# Replacements in a minibinder against a Pseudomonas aeruginosa glycosyltransferase

The target was a glycosyltransferase from Pseudomonas aeruginosa, or possibly one domain of it.

Target sequence: MKPVLLMIVNDPAFFMSHRLPVAVGAQQAGFQVHIATRPGDAVKKIVSQGFLHHELPLSRSGKILFQSCIC

Starting binder sequence: MKISPEEFLKLLKEHLKKHPVPGYQVLAHDEESKVILLVEFPPNISKEDVKKRFGEAYEYFSKKGDEEIMKLIKKALDEVLKKMDNQ

A model of the two together, with the target as the first chain:
Amino acid sequence: MKPVLLMIVNDPAFFMSHRLPVAVGAQQAGFQVHIATRPGDAVKKIVSQGFLHHELPLSRSGKILFQSCIC
Amino acid sequence: MKISPEEFLKLLKEHLKKHPVPGYQVLAHDEESKVILLVEFPPNISKEDVKKRFGEAYEYFSKKGDEEIMKLIKKALDEVLKKMDNQ
Repeated sequence: MKPVLLMIVNDPAFFMSHRLPVAVGAQQAGFQVHIATRPGDAVKKIVSQGFLHHELPLSRSGKILFQSCIC
Repeated sequence: MKISPEEFLKLLKEHLKKHPVPGYQVLAHDEESKVILLVEFPPNISKEDVKKRFGEAYEYFSKKGDEEIMKLIKKALDEVLKKMDNQ
């Protein structure tokens, strides 16, 4: 069975700037890599790296803004 | 040569220690299915928002029928809530 890494990171831009080496390393180690984020401009870059991307919807009534997680 | 999931988990833990960020990072691992889950949240997120986000992830993977991932998501939620309770 191929091992799986799932990363749930709210901001796709944060993933690209801070966690990309983790995902690339897992892929090189033989993992099937899944990245789950909110929508964002960086999602296209995530998909272009060859990861399986999962868009997690945000409820309008419970609006969740994770922009401050970029630290 | 490929590395084992256990060895990768050790390297991932080292990476997180070397690159600290404010917020919550939770790791869960299922040895039978060989699934590793990393979940990250910012430091000022509310418990309500954490529960909502996990609920959305749970529903998403439920539709795909990934029972192993669903169990890990539930385990990770419990861990995050415990950490938030301890401040």

No experiment stands behind the structures or binding outcomes given here; all are predictions.

## Variant 1: R53M/F61W

The R53M/F61W variant's predicted affinity for the target decreased. In the binder's second helix, R53 had rested against target F66, whereas methionine found no lasting partner. W61 reached the same target residues as phenylalanine, L6 and H54, while binder E56 lost its hydrogen bond to the backbone of target S59. The helix may have seated less well, through either replacement. The starting design remained the parent sequence.

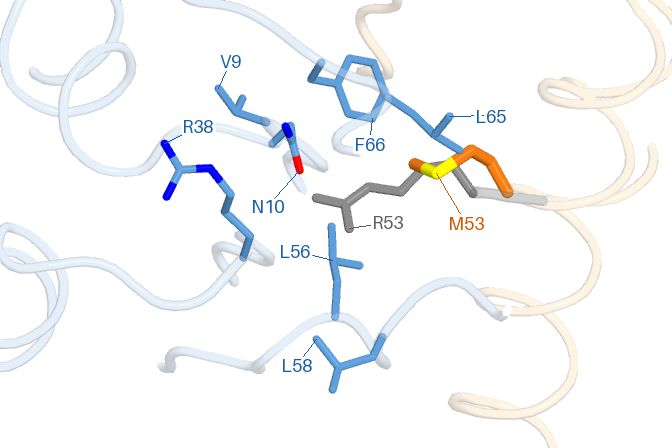
R53M is shown with target residues including N10, L65 and F66, with the old side chain gray, the new one orange and the target blue. Throughout, dashed lines are the polar contacts of just the one model drawn; the text counts only contacts that most of the models share.

## Variant 2: L12I/K34R

For L12I/K34R, the computed verdict was stabilizing for binding. In the binder's first helix, L12 had packed against target V22, which isoleucine only grazed. At loop position 34, arginine kept the backbone hydrogen bond to target V4 but lay against M1 instead of P3. Elsewhere, binder H15 gained a hydrogen bond to target R19, and binder F8 traded target L5 for G25. The benefit may therefore have been partly indirect. Both replacements were carried into the new parent sequence.

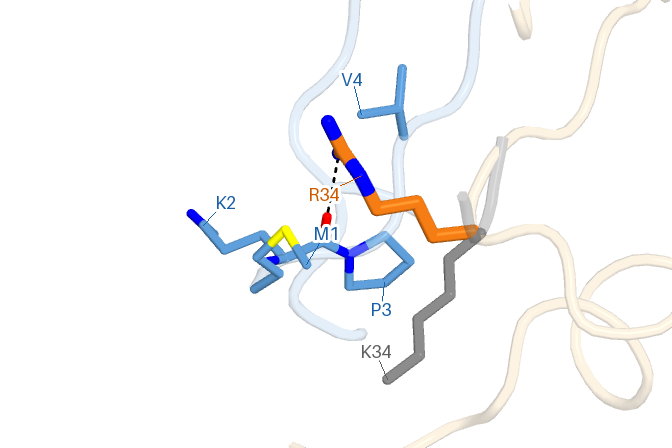
K34R is shown beside target M1, K2, P3 and V4.

## Variant 3: S4F/R34W

S4F/R34W left the binder's predicted hold on the target much looser than that of the parent sequence. Binder loop residue S4 had brushed target F31, but phenylalanine made no stable contact, perhaps leaving a hydrophobic ring exposed. W34 kept the backbone bond to target V4 and moved from M1 to P3, and binder H15 lost its bond to target R19. Neither replacement was kept.

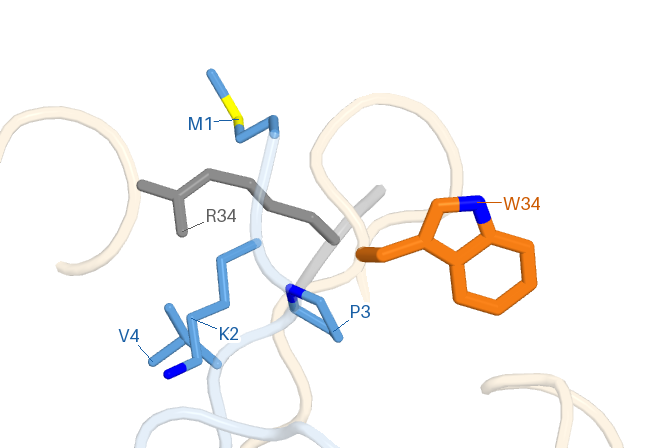
R34W is shown with target residues M1 through V4.

## Variant 4: F8E/V35I/R53M

Carrying F8E/V35I/R53M, the binder formed a weaker modelled interaction than the parent sequence did. From the first helix, F8 had covered target G25, A26 and F31. Glutamate lay against P3 and F31 instead, placing a charge on a nonpolar patch, which was a plausible cost. On the binder's second strand, I35 met target V4 as valine had, while M53 only skimmed target N10, where arginine had packed. The parent sequence was retained.

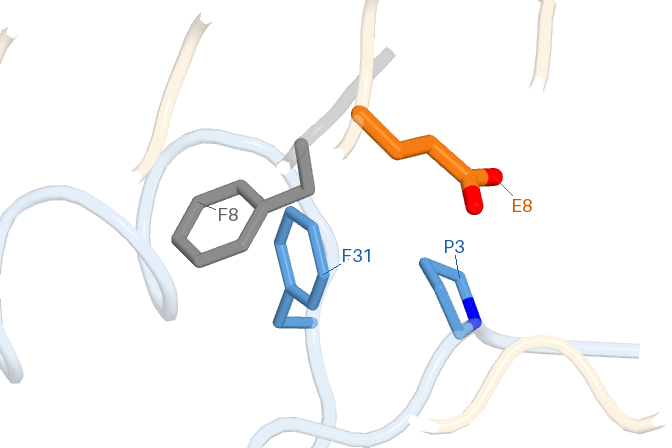
F8E is shown with target P3 and F31, with the old binder laid onto the new pose.

## Variant 5: V39I/Y60T

Predicted affinity decreased with V39I/Y60T. Binder strand position 39 lay against target I8 with either side chain. In the second helix, Y60 had both packed against target H54 and hydrogen-bonded to it, whereas threonine made only glancing contact there. Threonine was probably too short to stand in for the ring, although it was not tested alone. The variant was set aside.

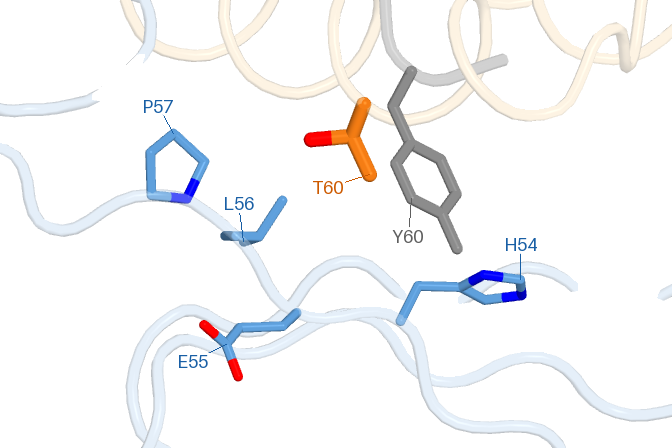
Y60T is shown with target H54, E55, L56 and P57.

## Variant 6: Q25D/R34N/L37I

The change Q25D/R34N/L37I was computed to be strongly destabilizing for binding. On the binder's first strand, D25 turned a faint contact with target R19 into a salt bridge. However, N34 exchanged target M1 for P3, and I37 on the second strand kept target L6 but lost I8. Binder I69 also left target L6, and binder H15 lost its bond to target R19. The new charge pair apparently could not offset these losses, and the parent sequence stood.

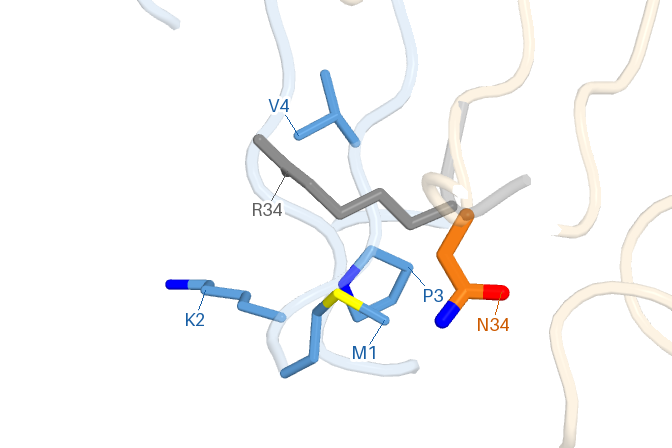
R34N is shown next to target M1, K2, P3 and V4.

## Variant 7: H15F/A28I

H15F/A28I left the predicted hold on the target about as it was. In the binder's first helix, H15 had hydrogen-bonded to target R19 and the backbone of H18 while touching V22. Phenylalanine gave up those bonds and lay across target P21 and V22, so nonpolar packing may have compensated. Binder strand position 28 had no persistent target contact before or after. The pair was not carried forward.

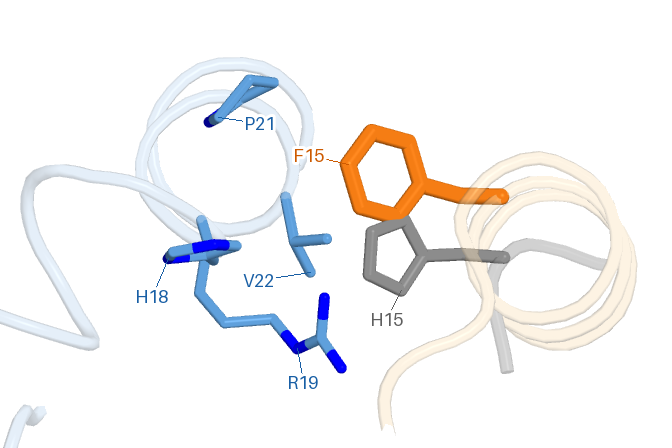
H15F is shown with target H18, R19, P21 and V22.

## Variant 8: R34Y/L38F

With R34Y/L38F, the binder's modelled interaction roughly matched that of the parent sequence. Y34 preserved the contact with target M1 and the backbone bond to V4, and also leaned on V4. On the second strand, F38 kept the backbone bonds to target L6 and I8 and extended its packing from M7 to V9 and R19, while binder E40 stopped packing against R19. Both rings seemed to fit without net benefit, so the parent sequence was unchanged.

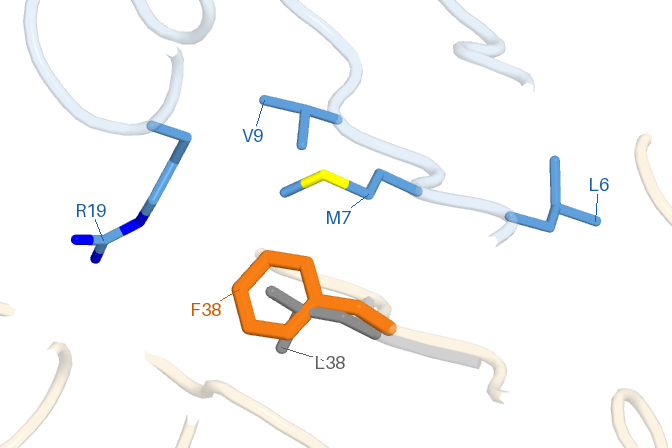
L38F is shown with target L6, M7, V9 and R19.

## Variant 9: H19R/I36T

The H19R/I36T variant's computed affinity decreased. Binder loop residue H19 had lightly touched target R19, and the arginine replacing it found no steady partner. On the second strand, T36 kept the backbone bonds to target V4 and L6 and the contact with L5, but lost isoleucine's contact with F31. The pose shifted, and binder H15 came away from target R19 and V22. Either like-charge repulsion or a smaller, polar side chain at a hydrophobic site could have contributed. Both replacements were dropped.

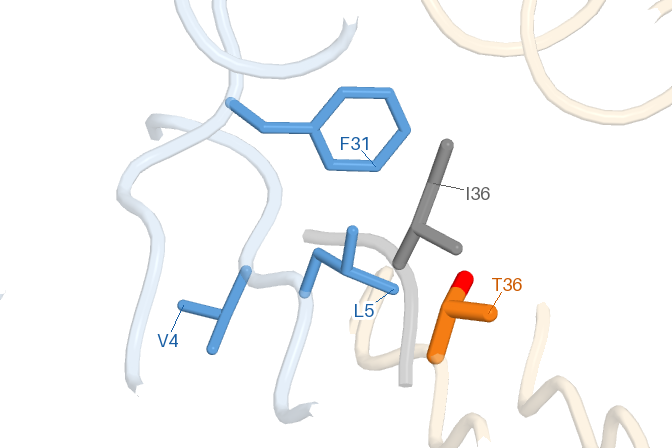
I36T is shown with target V4, L5 and F31.

## Variant 10: I36T/L37H/L38I

The predicted verdict on I36T/L37H/L38I was severely destabilizing for binding. In the parent sequence, these strand residues had paired with the target backbone at V4, L6 and I8, and their side chains had covered L5 through I8 and F31. The variant could not be placed reliably on the target, so its contacts were unknown. Two polar replacements may have undermined this hydrophobic pairing. The variant was discarded.

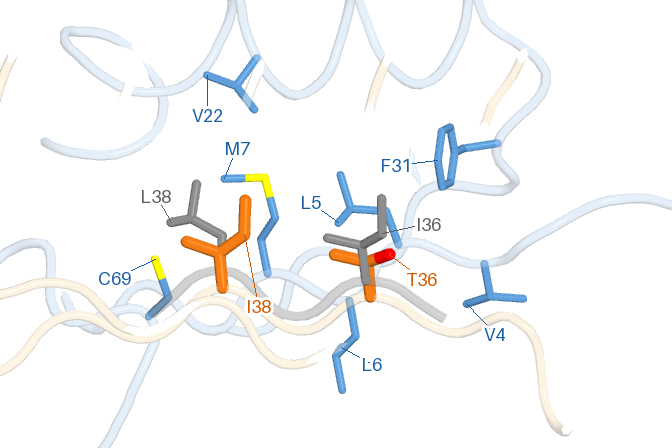
I36T and L38I are shown with target residues including V4, L5, L6, M7 and F31.

## Variant 11: I3L/Y60H/K64R

I3L/Y60H/K64R made the binder's expected hold on the target tighter than that of the parent sequence. In the N-terminal loop, L3 kept the packing against target A29 and added a backbone hydrogen bond to it. In the second helix, H60 preserved tyrosine's hydrogen bond and packing with target H54 and also reached L56. R64 settled against target H54, which lysine had only grazed. Small gains at two separate sites may have added up. All three replacements entered the parent sequence.

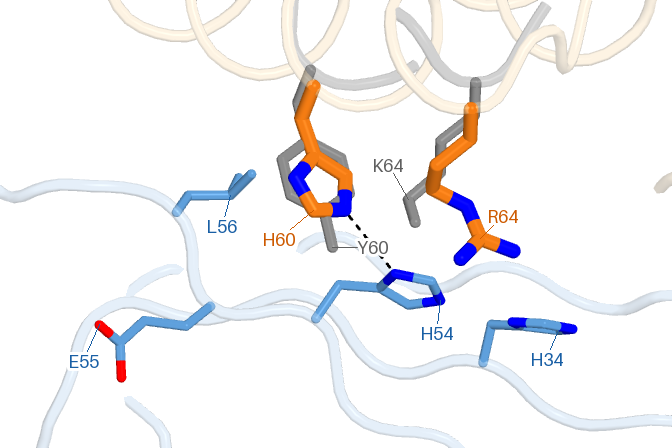
Y60H and K64R are shown with target H34, H54, E55 and L56.

## Variant 12: H15N/L38M/K52L

Carrying H15N/L38M/K52L, the binder was predicted to interact far more weakly than the new parent sequence. N15 still engaged target R19 and V22 but lost the bond to the H18 backbone. M38 kept leucine's contacts and added target R19, while L52 in the second helix lost lysine's contact with target S59. The backbone bond from binder L3 to target A29 also disappeared. The losses were too scattered to assign to one replacement, and none was kept.

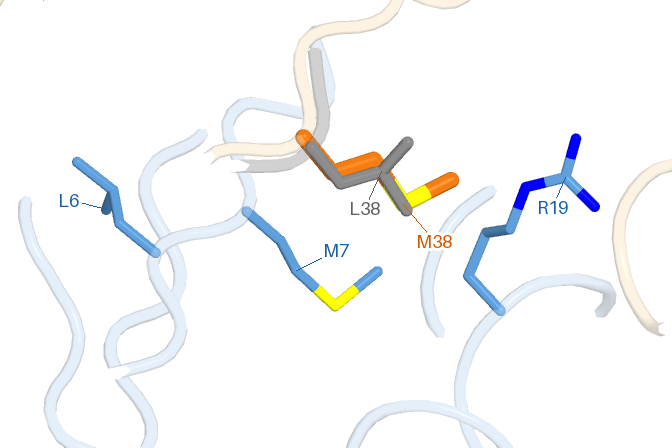
L38M is shown with target L6, M7 and R19.

## Variant 13: P22Q/I36T

The P22Q/I36T variant's predicted affinity fell sharply. Binder loop position 22 had no lasting target contact with either residue, though removing proline may have loosened the loop. T36 again kept its backbone pairing and lost target F31, and the hydrogen bonds from binder L3 to target A29 and binder H15 to target R19 were lost too. Every variant containing I36T had fared worse, suggesting a need for hydrophobic bulk there, although none isolated it. The parent sequence was retained.

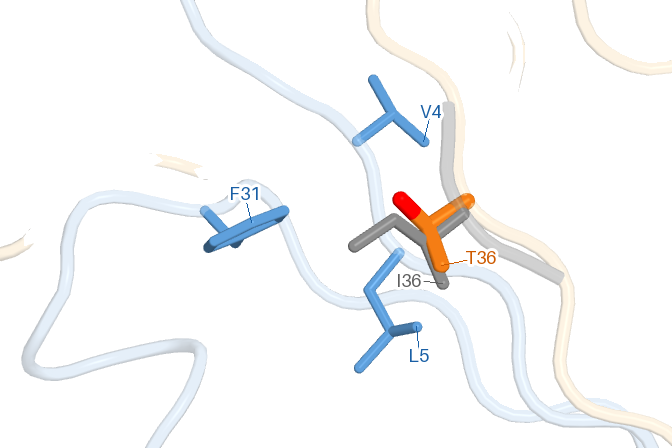
I36T is shown alongside target V4, L5 and F31.

## Variant 14: P5L/E40S

For P5L/E40S, the computed verdict was strongly destabilizing for binding. In the binder's first helix, P5 had rested on target P3, a contact leucine did not maintain. On the second strand, S40 kept the backbone bond to target I8, but offered target R19 only a hydrogen bond in place of glutamate's salt bridge and packing. Losing the complementary charge was a plausible cost, though inseparable from losing the proline. Neither replacement went forward.

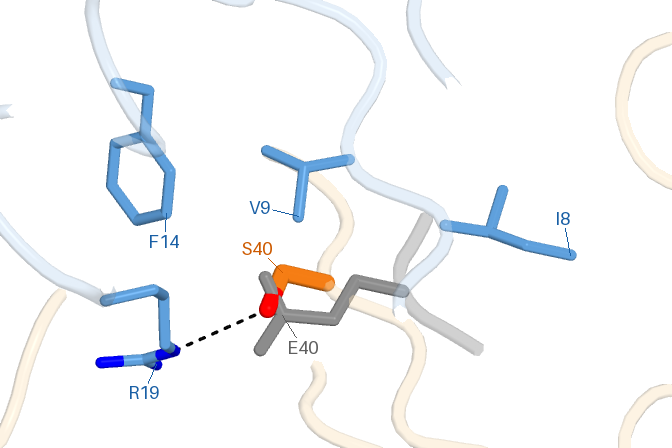
E40S is shown with target I8, V9, F14 and R19.

## Variant 15: L37V/L38M

L37V/L38M left the modelled hold on the target essentially unchanged. The shorter V37 retained target L6 but no longer reached I8, while M38 reproduced leucine's backbone bonds and its packing against target M7. The binder strand appeared to tolerate these hydrophobic exchanges, which also made L38M alone an unlikely explanation for variant 12. The parent sequence stayed in place.

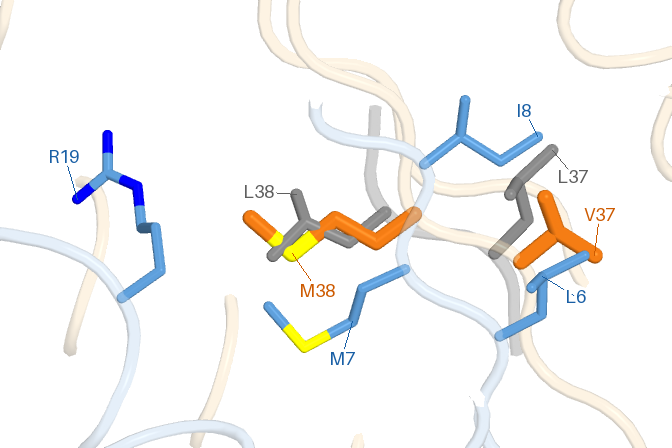
L37V and L38M are shown with target L6, M7, I8 and R19.

## Variant 16: H15S/D49A/A57I

With H15S/D49A/A57I, the binder formed a far weaker predicted interaction than the parent sequence did. S15 lost the hydrogen bonds to target H18 and R19 and scarcely reached V22. In the second helix, A49 lost aspartate's contact with target L65, while I57 packed against target I8 and L56, which alanine had only brushed. Unlike phenylalanine, serine at position 15 offered no packing in exchange for the lost bonds, which may explain part of the decline. The variant was not kept.

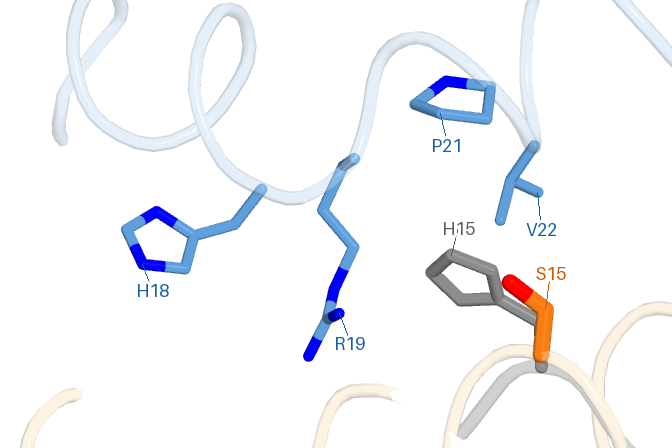
H15S is shown with target H18, R19, P21 and V22.

## Final design: I3L/L12I/K34R/Y60H/K64R

The best design overall was variant 11, which included the replacements from variant 2. It was predicted to bind far better than the starting design, and its interface was modelled with confidence.

Final binder sequence: MKLSPEEFLKLIKEHLKKHPVPGYQVLAHDEESRVILLVEFPPNISKEDVKKRFGEAYEHFSKRGDEEIMKLIKKALDEVLKKMDNQ

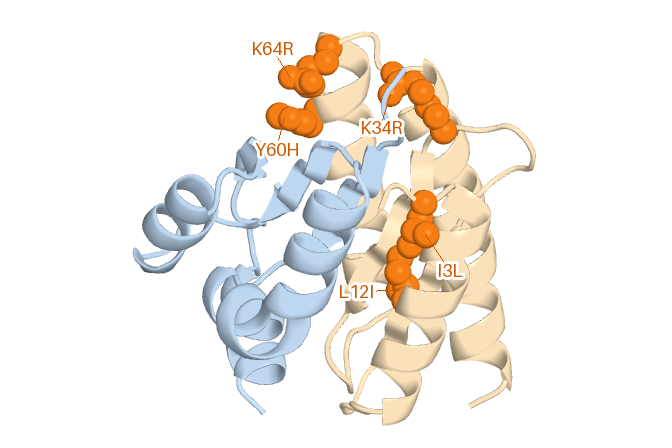
The whole final complex is shown with the target pale blue, the binder pale orange and the side chains that differ from the start as orange spheres.

## What this target wants from a binder

The predictions favored a binder strand whose backbone, at positions 34, 36, 38 and 40, paired with target V4, L6 and I8. Hydrophobic side chains suited positions 35 to 39, especially isoleucine at 36 against target L5 and F31, while 38 accepted leucine, methionine or phenylalanine. At the ends, arginine or tyrosine at 34 reached target M1, and glutamate at 40 paired with target R19.

Around that strand, the favored binder had leucine at 3 against target A29, phenylalanine at 8 against target A26 and F31, and a ring at 15, either histidine or phenylalanine, against target V22. Target H54 was best served by a hydrogen-bonding ring at binder position 60 together with arginine at 64.

The predictions disfavored variants that put polar or charged residues at binder positions 8, 36 or 37, shortened the side chains at 15, 40 or 60, or carried methionine at 53 or tryptophan or asparagine at 34. Because every variant combined replacements, these preferences for individual positions remain inferences.